Design review of a minibinder against molybdopterin synthase

Target, the molybdopterin synthase catalytic subunit from Ectothiorhodospira: MTVVLHSDPLEPFSLVSEHERGLAPGSFGACALFVGTMRDFNDGEIVTGMTLEHYPGMTERELALIEDDARTRWPIQDSLIGHRVGRIEPGQPIVVVAAWSAHRQAAFEACQFLMEALKERAPLWKQEALEDGGRRWVSPSPNPSHQGGEGL

Starting binder, 80 residues: NEAKEVALRWLSVMSSQLEDIIASGKISEELEKKARKLMDRVEKAQKIYRDNDLAFDKKVQERFLKIFQLFTKIMKKANQ

A model of the two together, with the target as the first chain:
């Protein structure tokens, strides 16, 4: 179980590859991962940057609890959450989550759970910088989830 | 300290955004009641943080996190 908050640019695939090298050879048959990146647009506006704030101490604890929950629900060998904080530029990675399991379904389901739980539970909040020099705080929940996510 | 500064800034922004959706007149009476109730909890939390050095206290953190999660839920519904 590994939670890493980065104030400098993430290298998602290096993080996953390095973590995987620490796992016992042959102990897993699948790795599912998700990489989130910063877009240069949101709600029809051009976004020139963002600052991602978090509640120090509480963020780390909540992410660890999310990984513990995944381990109780799925037979995963390991998981990884790497999350950027601070100043982020368009195109830069924001988050990587990964789950290793013997079989693909558990890996996919655990990976999806890690990402959804992080968005819902972690005290992370972003402020976007707009082209006109304005700034706005953006809801932690992603836009797509409320299209079909009521009651989920 | 840094955690205290983050907490107070977020509470201020949450209070402002809750006021905005109430003033919009575009939310249900039920959602407005929830938003007003949450504003009261935000104000009480602000006082706790301003008057004390408790940003790393577990109970204070759990109170803050619940406020933030409820805020996120209300804002999501307000934008539907």
């Amino acid at each position: 179980m590994t939670v890493v908050l980065h104030s400098d640019p993430l290298e998602p695939f290096s993080l996953v590859s390095e973590h995987e090298r620490g796992l016992a050879p042959g102990s897993f048959g699948a790795c599912a991962l998700f990489v989130g990146t910063m877009r240069d647009f949101n709600d029809g506006e051009i976004v020139t940057g963002m600052t991602l704030e978090h509640y120090p101490g509480m963020t780390e604890r909540e992410l660890a609890l999310i990984e513990d929950d995944a381990r109780t629900r799925w037979p995963i060998q390991d998981s990884l959450i790497g999350h950027r904080v601070g100043r982020i530029e368009p195109g830069q990675p924001i988050v990587v989550v990964a789950a290793w399991s013997a079989h693909r379904q558990a890996a996919f389901e655990a990976c999806q759970f890690l990402m959804e739980a992080l968005k819902e539970r972690a005290p992370l909040w972003k402020q976007e910088a707009l082209e006109d020099g304005g700034r706005r705080w953006v809801s932690p929940s992603p836009n797509p989830s409320h299209q079909g996510g009521e009651g989920l | 300290n840094e955690a205290k500064e983050v907490a107070l800034r977020w509470l201020s922004v949450m209070s402002s955004q809750l006021e905005d959706i109430i003033a919009s007149g575009k939310i249900s009476e039920e959602l407005e009641k929830k938003a007003r109730k949450l504003m009261d909890r935000v104000e009480k939390a602000q006082k706790i943080y301003r008057d004390n050095d408790l940003a790393f206290d577990k109970k204070v953190q759990e109170r803050f996190l619940k406020i933030f999660q409820l805020f996120t839920k209300i804002m999501k519904k307000a934008n539907q």

The site on the target has a largely hydrophobic middle formed by Tyr55, Met58, Pro123, Trp125 and Trp137. It also takes in the acidic Glu53, Glu62 and Glu120, and a loop around Pro140. The starting binder meets it mainly with helices 1 and 3. Below, target residues are labelled as such, and all others are the binder's. Every structure, and every verdict on whether a swap helps or harms binding, is computed rather than measured.

Trial 1. Predicted binding after Ala3→Leu is far worse than that of the starting design. In helix 1, Ala3 rests against target Tyr55, and leucine also reaches target Pro56. However, Tyr49 and the backbone of Ala55 lose their hydrogen bonds to target Tyr55, suggesting that the extra bulk disturbs the fit around that ring.

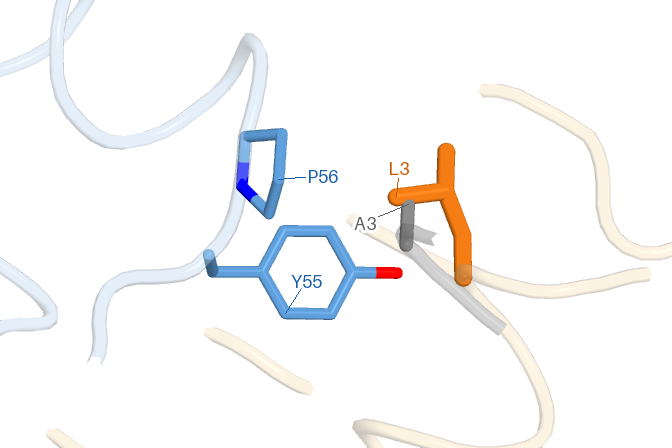
Ala3→Leu beside target Tyr55 and Pro56, with the old side chain gray, the new one orange and target residues blue. Dashes in these pictures mark polar contacts in a single prediction; only those that persist from model to model count as bonds in the text.

Trial 2. With Phe71→His in place, the target is predicted to be engaged better than by the starting design. Either ring lies against target Trp125 from helix 3, so the contacts do not explain the gain, though a smaller, more polar ring may suit this spot. His71 is carried forward.

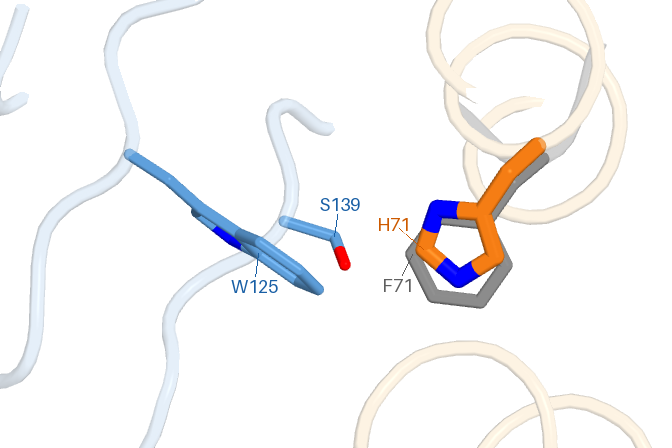
Phe71→His with target Trp125 and Ser139.

Trial 3. The Arg9→Ala swap is predicted to compromise affinity severely relative to the best design so far. Arg9, in helix 1, forms a salt bridge with target Glu53, whereas alanine has no steady partner. The binder shifts, and a new salt bridge from Lys76 to target Glu120 apparently fails to compensate.

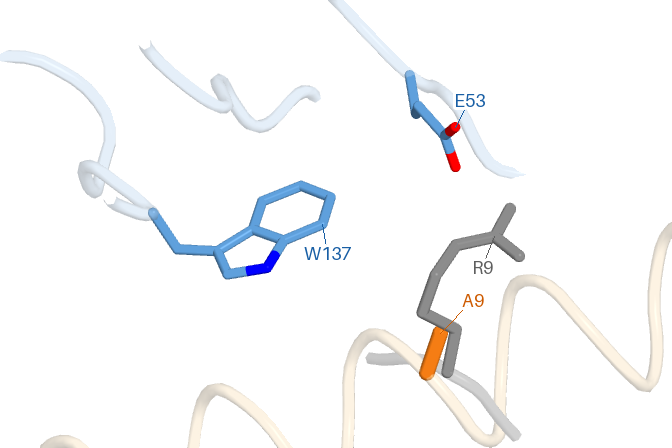
Arg9→Ala with target Glu53 and Trp137.

Trial 4. After Arg9→Asn and Phe68→Tyr, the binder is expected to show a large loss in affinity. Asn9 gives up the salt bridge and only grazes target Glu53 and Trp137. In helix 3, Tyr68 gains hydrogen bonds to the backbone of target Ala122 and Leu124 but loses phenylalanine's contact with target Trp125. Either swap could be responsible.

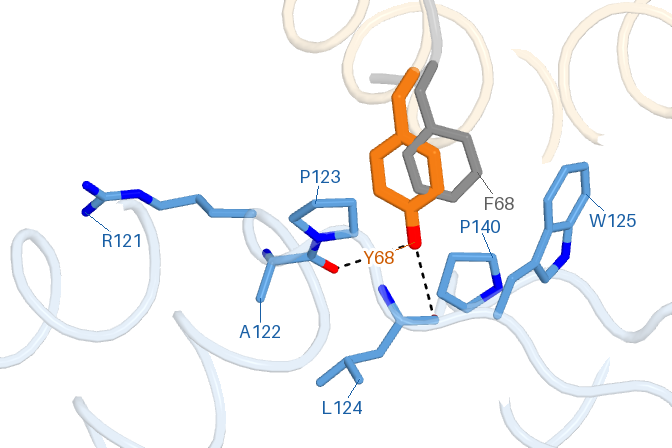
Phe68→Tyr with target Ala122, Pro123, Leu124 and Trp125.

Trial 5. Versus the best design so far, the Phe68→Met variant is modelled as much the weaker binder. Phenylalanine covers target Pro123 and Trp125, while methionine holds only the proline. His71 also parts from target Trp125, so poorer coverage of that tryptophan is a likely cause.

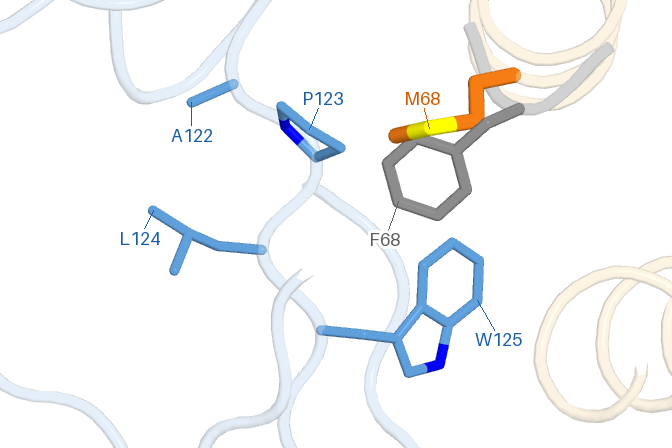
Phe68→Met with target Ala122, Pro123, Leu124 and Trp125.

Trial 6. If the binder is edited by Phe56→Leu and Phe64→Leu, it is predicted to bind far less strongly. Loop position 56 loses a faint contact with target Pro56. Leu64, in helix 3, still meets target Tyr55 and Met58, but Tyr49 no longer rests on the former, nor Gln61 on the latter. The smaller side chain may loosen this cluster, although its effect is not isolated.

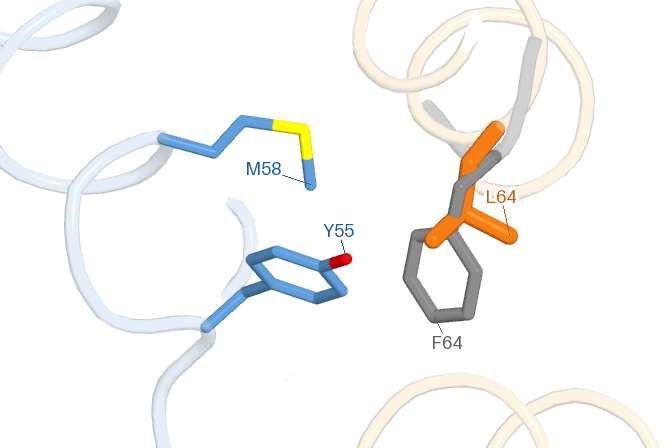
Phe64→Leu with target Tyr55 and Met58.

Trial 7. Computed binding after Trp10→Leu and Thr72→Trp is far worse than that of the best design so far. Beforehand, Trp10 in helix 1 hydrogen-bonds to target Glu53 and lies against target His54, Pro123, Leu124 and Trp125, while Thr72 in helix 3 touches target Pro140. The variant cannot be placed reliably on the target, so a lost hydrogen bond or crowding at position 72 is only a guess at the cause.

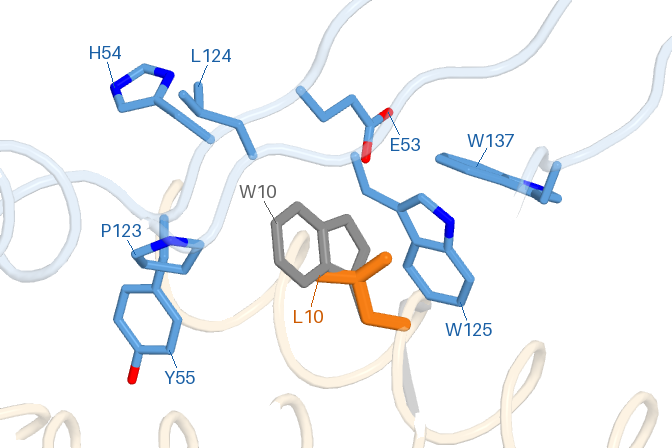
Trp10→Leu laid onto the earlier design's pose, with target Glu53, His54, Pro123 and Trp125.

Trial 8. With Val6→Thr in place, modelled engagement of the target is worse than for the best design so far. Val6, in helix 1, skims target Glu53, His54 and Tyr55, and threonine no longer reaches the tyrosine. Such light contacts explain little, though partly burying a hydroxyl without a partner could be costly.

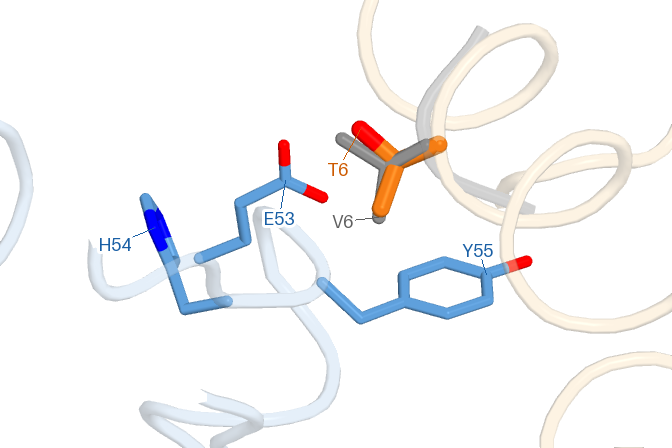
Val6→Thr with target Glu53, His54 and Tyr55.

Trial 9. Together, Trp10→Gln and Thr72→Lys boost predicted affinity. Gln10 keeps the hydrogen bond to target Glu53 and lies against target Trp125 and Trp137. Lys72 retains the contact with target Pro140 and adds hydrogen bonds to the backbone of target Lys119 and Glu120, where a long, positive side chain plausibly suits the end of a helix. Val6 now meets target Trp125, as Val13, Met14 and His71 leave it. Neither swap can be credited alone, and both are carried forward with His71.

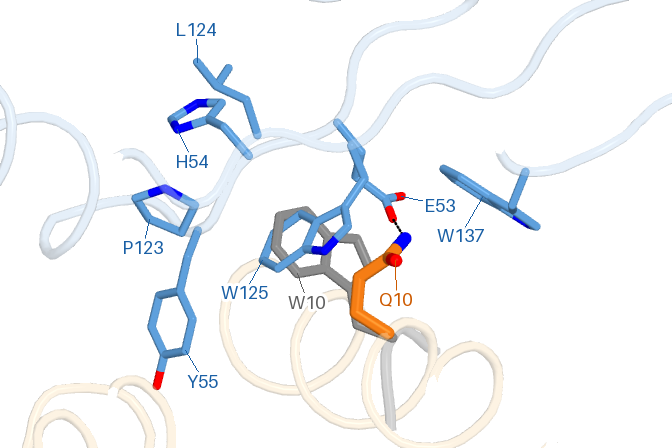
Trp10→Gln with target Glu53, Pro123, Trp125 and Trp137.

Trial 10. After Gln10→Glu and Lys76→Arg, a large loss in affinity is expected relative to the new best design. Glu10 hydrogen-bonds to target Trp125 but sets a negative charge beside target Glu53, formerly glutamine's hydrogen-bond partner. Arg76, in helix 3, keeps the salt bridge to target Glu120 but leaves target Pro140, Ser141 and Pro142. Repulsion between the acids is a plausible cause, though both swaps may contribute.

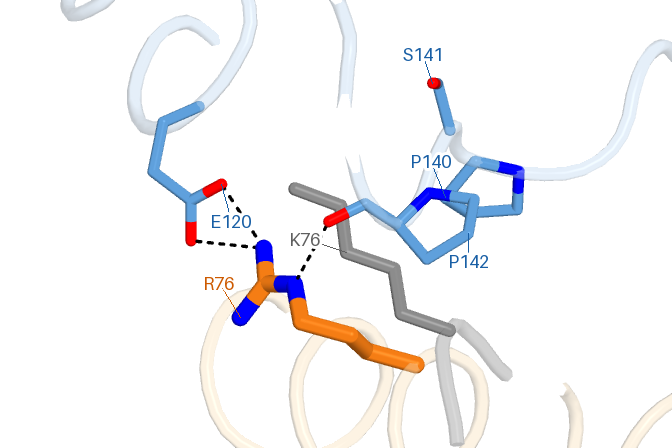
Lys76→Arg with target Glu120, Pro140, Ser141 and Pro142.

Trial 11. Versus the best design so far, the variant with Val6→Asn and Lys76→Leu is predicted to be about as good a binder. Asn6 trades contact with target Trp125 for a hydrogen bond to the backbone of target His54. Leu76 loses the salt bridge to target Glu120 but stays against target Pro140 through Pro142. Gains and losses may cancel, and neither swap is kept.

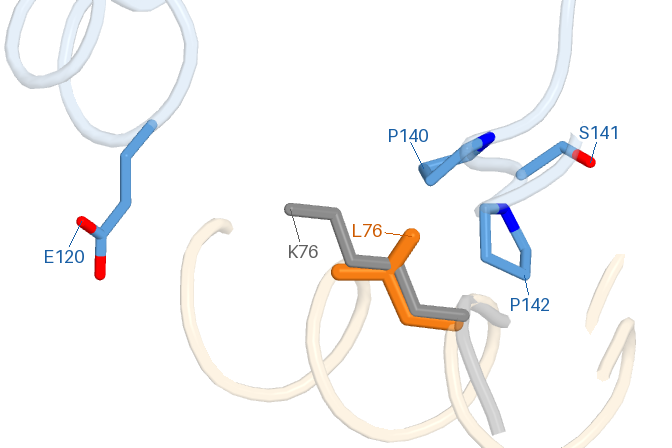
Lys76→Leu with target Glu120, Pro140, Ser141 and Pro142.

Trial 12. Given Gln69→Tyr, the binder is expected to bind about as strongly as before. Gln69, in helix 3, only brushes target Glu120 and Arg121. Tyrosine lies along target Arg121 and hydrogen-bonds to its backbone and to target Glu62. The new bonds may merely repay the cost of displacing water, and Gln69 stays.

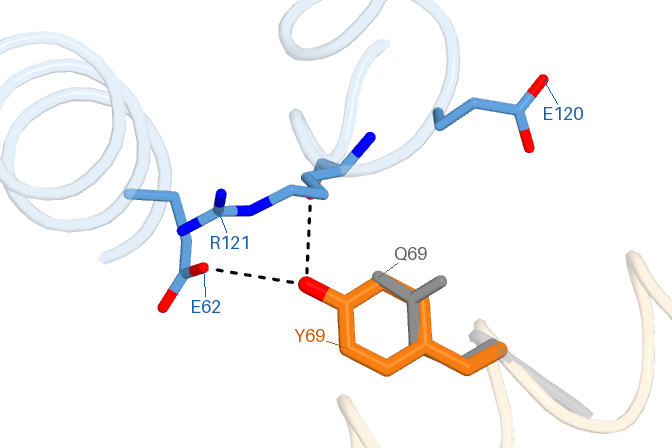
Gln69→Tyr with target Glu62, Glu120 and Arg121.

Trial 13. Predicted binding after Gln10→Glu and Phe56→Pro is far worse than that of the best design so far. Glu10 again faces the like charge of target Glu53. The new proline makes only glancing contact, and neighbouring Ala55 loses its backbone hydrogen bond to target Tyr55. Both Glu10 variants fare badly, which points toward repulsion without isolating it.

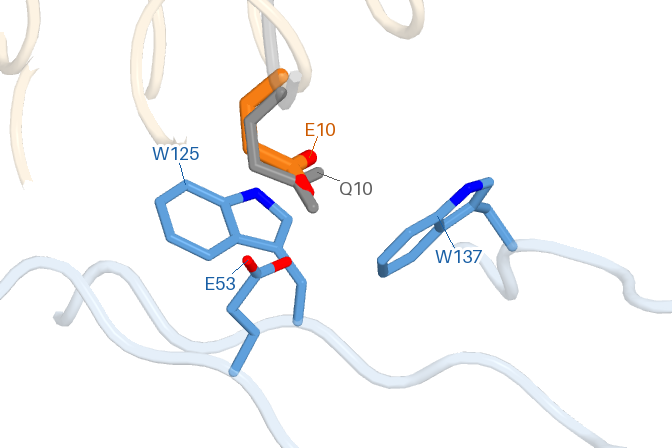
Gln10→Glu with target Glu53, Trp125 and Trp137.

Trial 14. With Arg9→Lys and Phe64→Leu in place, the target is predicted to be engaged far less well. Lys9 preserves the salt bridge to target Glu53. Phe64 spans target Tyr55, Met58 and Trp125, but leucine scarcely reaches the tyrosine, and Tyr49 loses its hold there too. As in trial 6, suspicion falls on Leu64, though lysine is not tested alone.

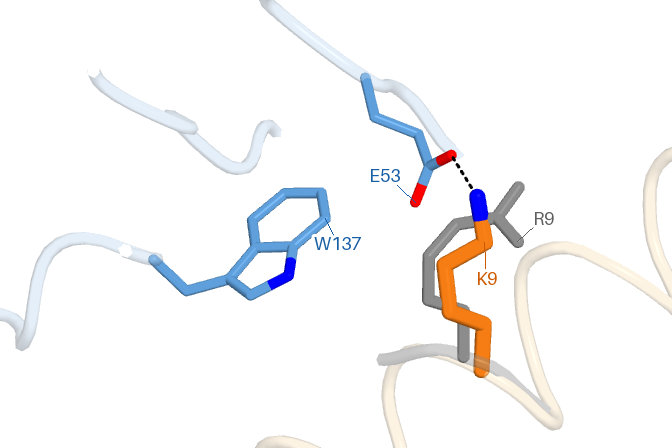
Arg9→Lys with target Glu53 and Trp137.

Trial 15. The Leu65→Phe swap leaves computed affinity about the same. Both side chains sit against target Met58 and Glu62 from helix 3, so the ring seems to fit without adding anything. Leu65 stays.

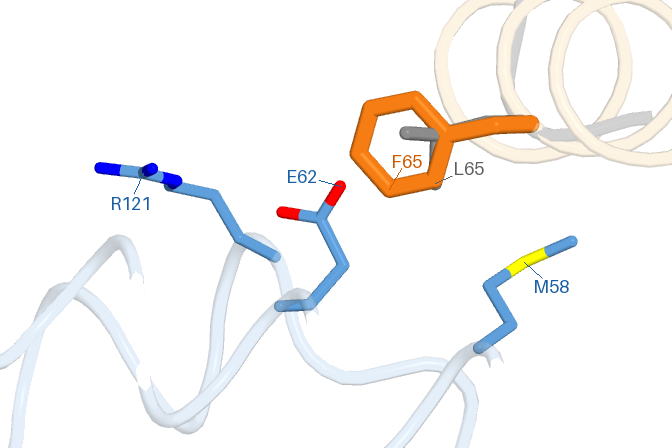
Leu65→Phe with target Met58, Glu62 and Arg121.

Trial 16. After Leu65→Arg, the binder shows a steep drop in predicted affinity. Arginine still touches target Met58 but loses contact with target Glu62 and forms no salt bridge to it. Elsewhere, Val6 leaves target Trp125 and Met75 leaves target Pro140. Since phenylalanine is tolerated, position 65 appears to need a hydrophobic side chain despite the nearby acid.

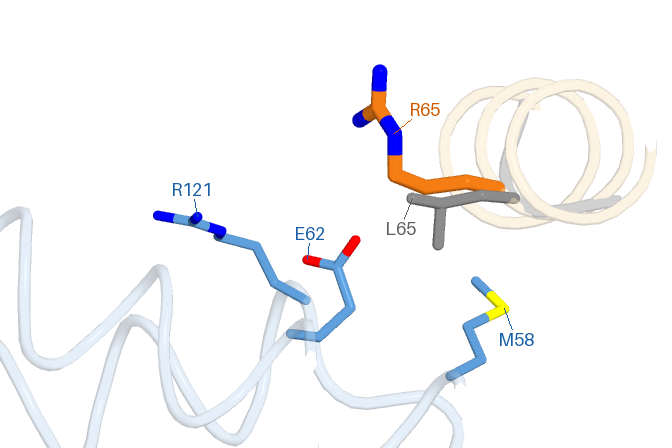
Leu65→Arg with target Met58, Glu62 and Arg121.

Trial 17. Versus the best design so far, the Arg9→Gln variant is modelled as the weaker binder. Glutamine settles against target Trp137, and both the salt bridge and Val6's contact with target Glu53 disappear. As with alanine and asparagine, the missing positive charge is a likely cost.

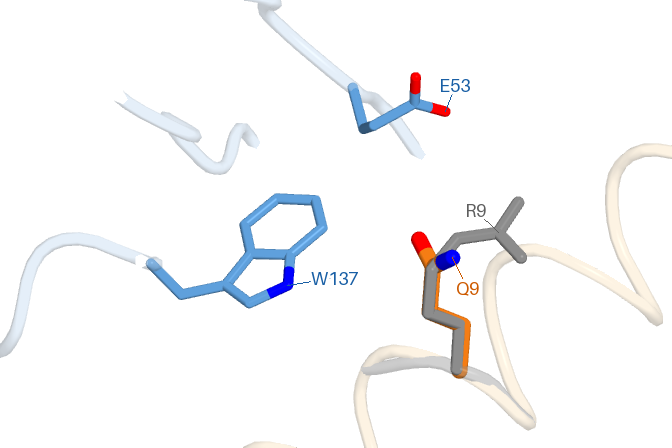
Arg9→Gln with target Glu53 and Trp137.

Trial 18. If the binder takes Phe68→Met and Lys76→Arg, it is predicted to bind about as strongly as the best design so far. Met68 reaches target Arg121, Pro123 and, unlike in trial 5, Trp125, which may be why it is tolerated here. Arg76 again keeps only its salt bridge to target Glu120, making Glu10 the likelier culprit in trial 10. Neither swap is kept.

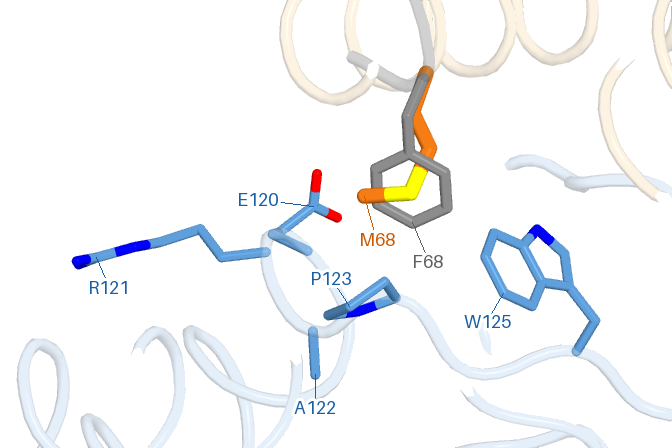
Phe68→Met with target Arg121, Ala122, Pro123 and Trp125.

The best design overall carries Trp10→Gln, Phe71→His and Thr72→Lys. It is predicted to bind far better than the starting design, with a confidently modelled interface.

Final sequence: NEAKEVALRQLSVMSSQLEDIIASGKISEELEKKARKLMDRVEKAQKIYRDNDLAFDKKVQERFLKIFQLHKKIMKKANQ

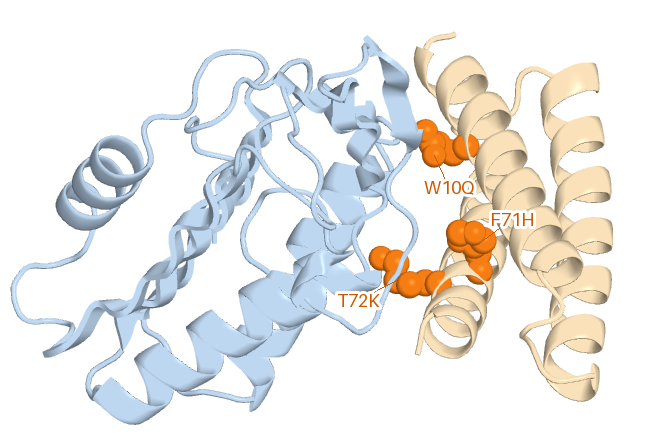
The final complex, with the target pale blue, the binder pale orange and the side chains that differ from the start as orange spheres.

On helix 1, the predictions favor a positive charge at position 9 and a neutral hydrogen-bond donor at position 10, both directed at target Glu53. Around target Tyr55 they favor a small Ala3, an aromatic Phe64 and intact hydrogen bonds from Tyr49 and the Ala55 backbone. Along helix 3 they favor leucine or phenylalanine at 65 against target Met58, a hydrophobic side chain at 68 that reaches target Pro123 and Trp125, and histidine over phenylalanine at 71. Lys72, reaching the backbone of target Lys119 and Glu120, is favored together with Gln10, while positions 69 and 76 appear more permissive. The predictions argue against bulk at 3, threonine at 6, a neutral residue at 9 and arginine at 65, and, on the evidence of paired swaps only, against glutamate at 10 and leucine at 64.